Q: The target is a bacterial HTH hxlR-type domain-containing protein: MLNANCPSREILKRITSRWGVLVLIALSNETLRFSALRRKIGGVSEKMLAQTLQNLEEDGFIERIAYPVVPPHVEYKLTPLGKEAQEQVEGLALWLEENLHRIMEKRQQRAAS

The starting antibody Fv, numbered sequentially along each chain, is: VH: EVQLVQSGAEVKKPGASVKVSCKASGYTFGDYLIHWVRQAPGQGLEWIGGIHPKSGKPYYRRKFQGRVTMTADTSTSTVYMELSSLRSEDTAVYYCARQFFFTPLNVWGQGTLVTVSS VL: DVQVTQSPSSLSASVGDRVTITCRSSQSVTFGDWGNGLSWYLHKPGKAPQLLIYEASDRASGVPDRFSGSGSGTDFTLTISSLQPEDFATYYCMQNGVAPLTFGQGTKVEIK

A: The structures and binding effects here are all computed, not measured.

Q: What happens with VH F101I and VL V98F together?

A: Computed binding stays about level, so the starting design remains the reference. In CDR-H3, VH Phe101 rests against target Ile25, Ala93 and Leu94, and the smaller isoleucine gives up Leu94. In CDR-L3, VL Phe98 settles against target Met104, which valine only grazed. Hydrogen bonds to target Gln108 and Arg18 disappear elsewhere. Gains and losses may cancel, but the two substitutions cannot be judged separately.

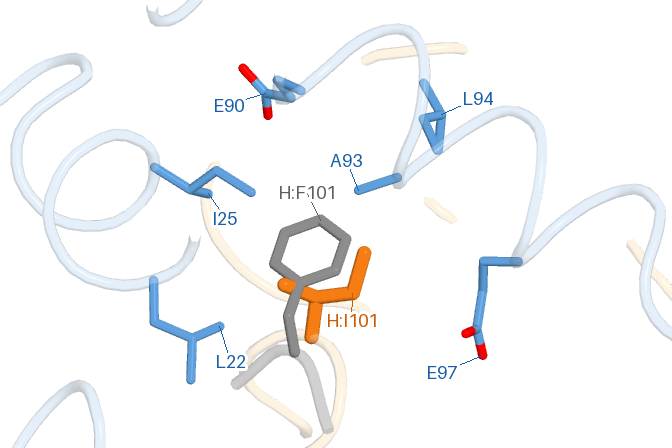
VH F101I is shown near target Ile25, Ala93 and Leu94, with the old side chain gray, the new one orange and target residues blue. Each close-up shows one of several predicted models, with close polar atoms joined by dashes; only those that persist from model to model count as bonds in the text.

Q: What about VL E55R?

A: It is predicted to diminish binding and is not kept. VL Glu55, in CDR-L2, forms a salt bridge with target Arg18. The arginine design has no reliable binding pose, but replacing an attraction with two neighboring positive charges is a plausible cause.

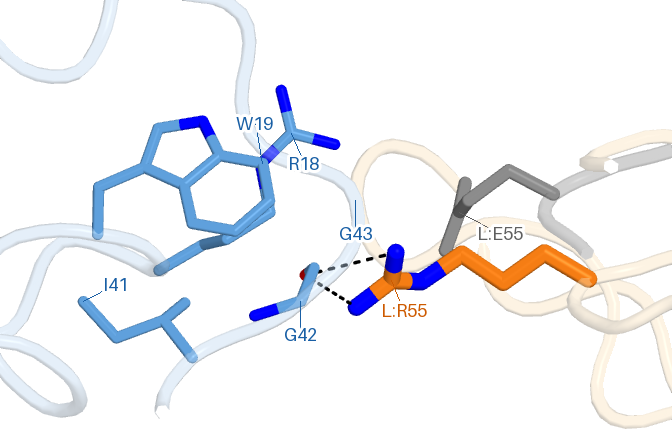
VL E55R is shown with target Arg18, Gly42 and Gly43.

Q: How does VH G30T with VL V98G fare?

A: Computed binding goes up, and this design becomes the reference. VH Thr30, in CDR-H1, brushes target Asn29, where glycine had no lasting contact. VL position 98 trades a faint contact with target Met104 for one with Leu100.

Elsewhere, VH Lys54 now lies against target Glu90, framework VH Arg62 exchanges its hydrogen bond to target Gln108 for a salt bridge with Glu105, and VH Tyr59 loses its hydrogen bond to target Glu97. The benefit may be indirect, and neither substitution can take sole credit.

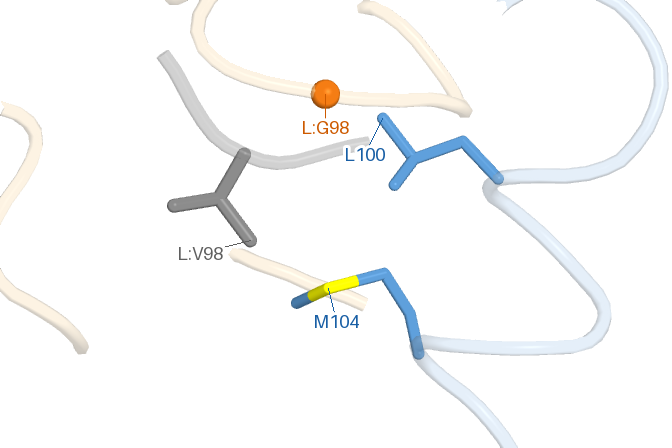
VL V98G is shown with target Leu100 and Met104.

Q: What does VH F100T do?

A: Computed binding goes down sharply, so phenylalanine stays. VH Phe100, in CDR-H3, nestles among target Leu22, Ile25, Ala26, Lys40 and Ile41. The threonine design cannot be placed with confidence, but a short, polar side chain probably leaves this largely nonpolar patch uncovered.

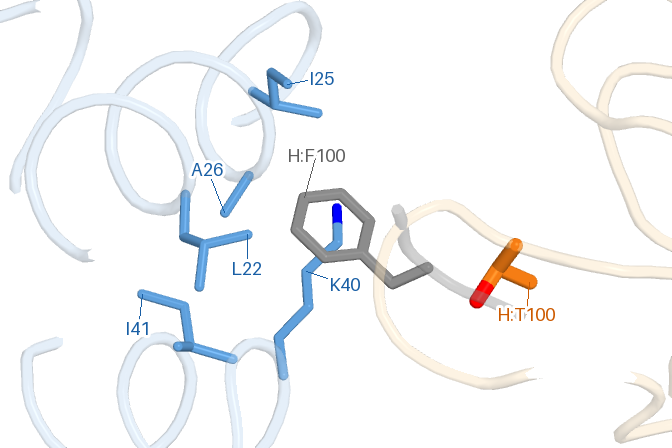
VH F100T is shown with target Leu22, Ile25, Ala26, Lys40 and Ile41.

Q: And VH F100L?

A: Leucine is predicted to diminish binding and is dropped. Of the ring's target contacts, it retains only Lys40. VH Thr28 also loses its hydrogen bond to target Glu30, and VH Phe102 its contact with target Glu97. Being hydrophobic seems insufficient here without the reach and flat face of a ring.

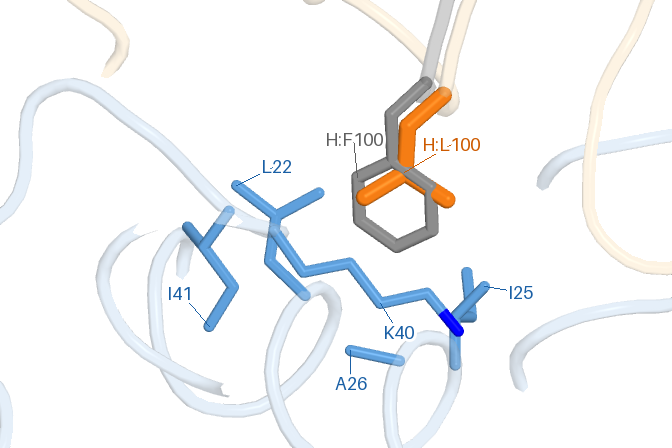
VH F100L is shown beside target Ile25, Ala26 and Lys40.

Q: What about VH F100Y with VL D58G?

A: Predicted binding is essentially unchanged, and the reference stands. VH Tyr100 keeps target Leu22, Ile25, Ala26 and Ile41, loses Lys40, and hydrogen-bonds to the backbone of Leu22 and Ala26. In CDR-L2, glycine removes the marginal contact of VL Asp58 with target Gly43. An aromatic ring appears to preserve the fit, though the new hydrogen bonds bring no net gain in this pairing.

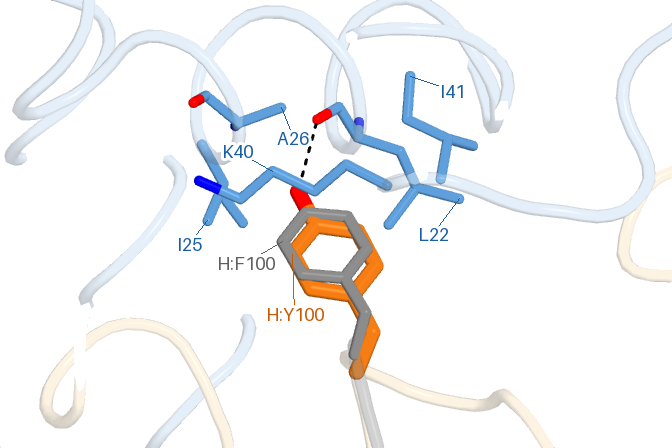
VH F100Y is shown among target Leu22, Ile25, Ala26 and Ile41.

Q: How does VH Y59H compare?

A: It makes little difference to computed binding and is not adopted. In the reference, VH Tyr59 of CDR-H2 leans on target Glu98. Histidine only skims target Glu97, and VH Phe102 loses its contact with that residue. The tyrosine's packing therefore seems to contribute little.

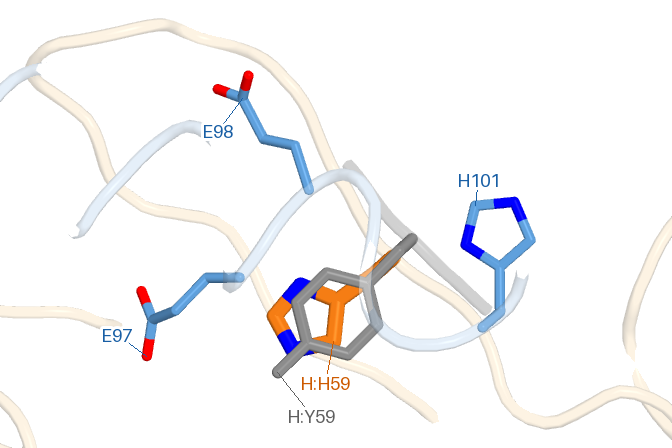
VH Y59H is shown with target Glu97, Glu98 and His101.

Q: What follows from VH K57Y?

A: Computed binding goes down, so lysine stays. Both side chains at this CDR-H2 position lie against target Glu98, but tyrosine removes a positive charge beside that acid. VH Phe102 also comes away from target Ala93 and Glu97. Either change could contribute.

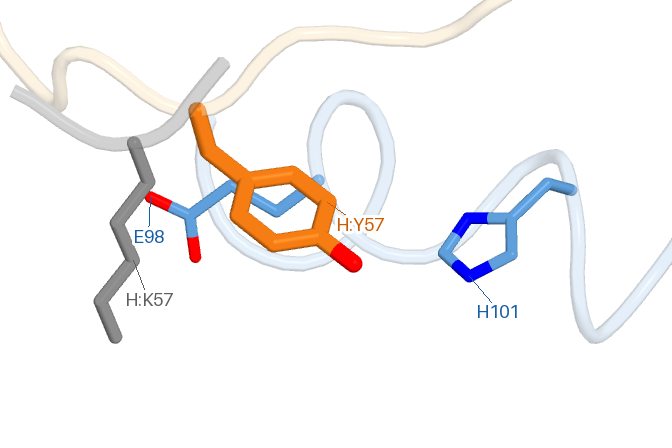
VH K57Y is shown with target Glu98 and His101.

Q: And VH F101W together with VL D33Y?

A: The pair is predicted to diminish binding greatly and is discarded. In the reference, VH Phe101 sits among target Ile25, Glu90, Ala93, Leu94 and Glu97, while VL Asp33 of CDR-L1 just reaches target Arg18. No dependable pose emerges for the new design. Tryptophan may be too bulky, but the VL substitution could also be responsible.

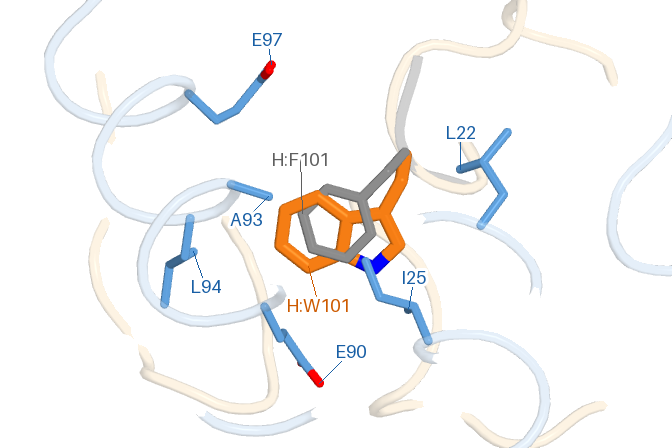
VH F101W is shown with target Ile25, Glu90, Ala93, Leu94 and Glu97.

Q: What does VH L33F do?

A: It is predicted to boost binding greatly, giving a new reference. VH Leu33, in CDR-H1, contacts target Glu97; phenylalanine keeps that contact and extends to Leu94. Covering more nonpolar surface on this helix likely explains the gain. A backbone hydrogen bond also appears between VL Asp33 and target Arg18, while VH Phe101 loses target Glu97 and VH Phe102 loses target Ala93.

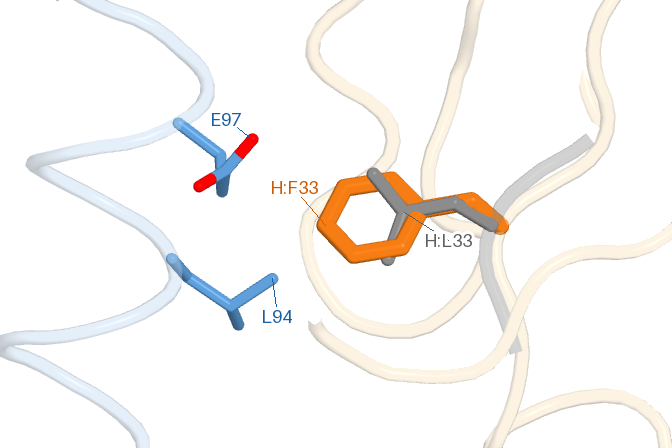
VH L33F is shown with target Leu94 and Glu97.

Q: How about VH S55Y?

A: Computed binding goes down steeply, and serine is retained. VH Ser55, in CDR-H2, hydrogen-bonds to target Glu98. Tyrosine lies against target Leu94 instead, and the bond between VL Asp33 and target Arg18 is lost. Tyrosine also has a hydroxyl, but probably holds it too far out to replace serine's.

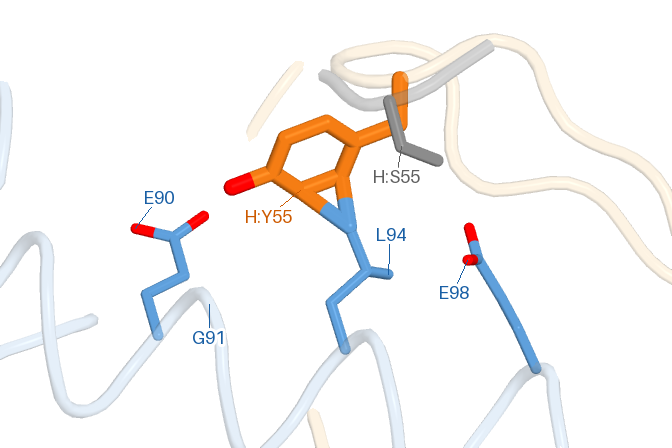
VH S55Y is shown with target Glu90, Leu94 and Glu98.

Q: What happens with VH D31F plus VH S55T?

A: Together they are predicted to diminish binding severely, so neither is kept. VH Asp31, in CDR-H1, hydrogen-bonds to target Ser28 and Asn29 and forms a salt bridge with Lys40, despite the like charge of nearby Glu30. Phenylalanine can supply none of those bonds, whereas threonine could in principle keep serine's bond to target Glu98. That points toward D31F, but the pose is uncertain and neither substitution is isolated.

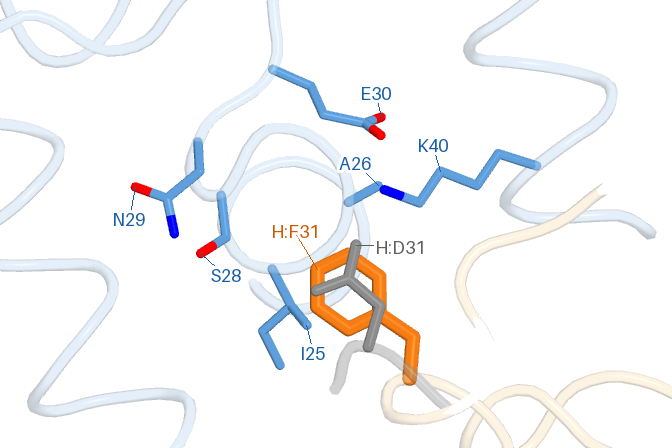
VH D31F is shown with target Ser28, Asn29, Glu30 and Lys40.

Q: And VH F100V?

A: Computed binding goes down by a large margin, leaving the reference in place. Here VH Phe100 contacts target Ile25, Ala26, Lys40 and Ile41. Valine yields no trustworthy pose; like threonine, it is short and branched, and presumably cannot span the patch.

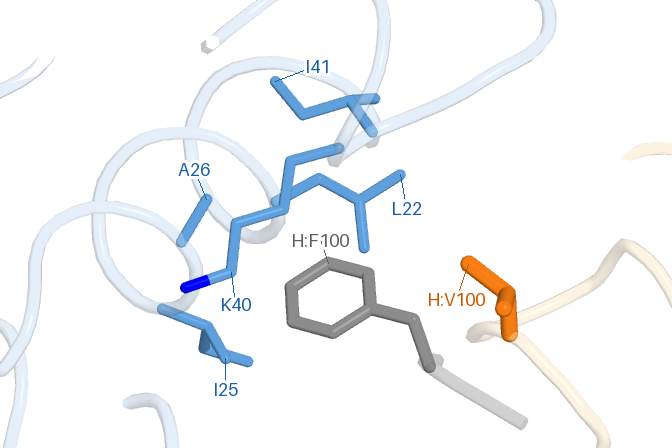
VH F100V is shown with target Ile25, Ala26, Lys40 and Ile41.

Q: What about VH F101Y with VH T103A?

A: This pair is predicted to boost binding and becomes the reference. VH Tyr101 keeps the ring's contacts with target Ile25, Ala93 and Leu94, and adds packing and a hydrogen bond with Glu90. Also in CDR-H3, VH Thr103 grazes target Ile41, while alanine makes no persistent contact. The added hydroxyl is an appealing explanation, although T103A may contribute too.

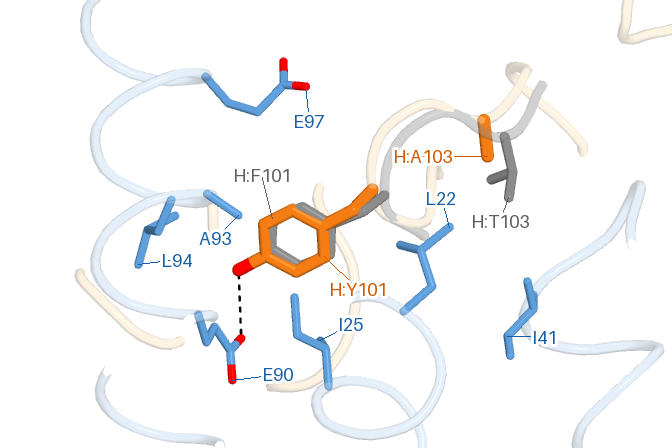
VH F101Y and VH T103A are shown with target Ile25, Ile41, Glu90, Ala93 and Leu94.

Q: How does VH T28V with VL E55K fare?

A: Computed binding goes down, and the reference holds. In CDR-H1, VH Val28 rests against target Asn29 and Glu30 but cannot make threonine's hydrogen bond to Glu30. VL Lys55 replaces the salt bridge to target Arg18 with a hydrogen bond to the backbone of target Gly42. VL Trp34 also trades target Ser17 for Leu22. A cost from charge reversal would agree with VL E55R, but either substitution may matter.

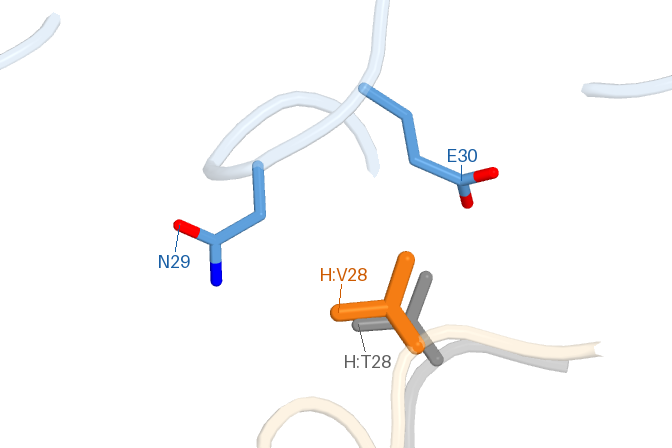
VH T28V is shown with target Asn29 and Glu30.

Q: Which design is best overall?

A: The one carrying VH G30T, L33F, F101Y and T103A with VL V98G. Its computed binding is far above that of the start, and its interface is confidently predicted.

Its sequence is: VH: EVQLVQSGAEVKKPGASVKVSCKASGYTFTDYFIHWVRQAPGQGLEWIGGIHPKSGKPYYRRKFQGRVTMTADTSTSTVYMELSSLRSEDTAVYYCARQFYFAPLNVWGQGTLVTVSS VL: DVQVTQSPSSLSASVGDRVTITCRSSQSVTFGDWGNGLSWYLHKPGKAPQLLIYEASDRASGVPDRFSGSGSGTDFTLTISSLQPEDFATYYCMQNGGAPLTFGQGTKVEIK

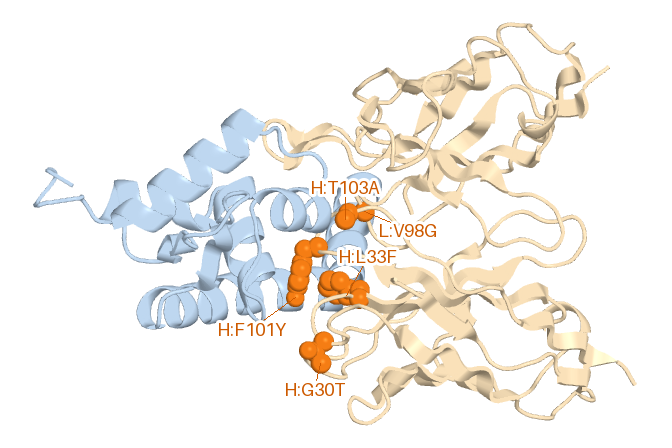
The whole final complex is shown with the target pale blue, the binder pale orange and side chains that differ from the start as orange spheres.

Q: What does this target want from a binder?

A: The predictions favor aromatic rings against its helices. At VH 100, phenylalanine covers the patch around target Ile25 and Ile41; tyrosine appears tolerated, while leucine and especially valine or threonine are disfavored. At VH 33, phenylalanine is preferred to leucine and reaches target Leu94. At VH 101, tyrosine looks best and tryptophan risky, though both readings come from paired substitutions.

Around the rings, the predictions favor matched polar partners: VL Glu55 for target Arg18, a small hydrogen-bonding VH Ser55 and a positive VH Lys57 by target Glu98, and, less certainly, VH Asp31 for target Lys40 and VH Thr28 for target Glu30. They argue against placing a positive charge at VL 55 or trading these polar groups for bulky rings or nonpolar side chains.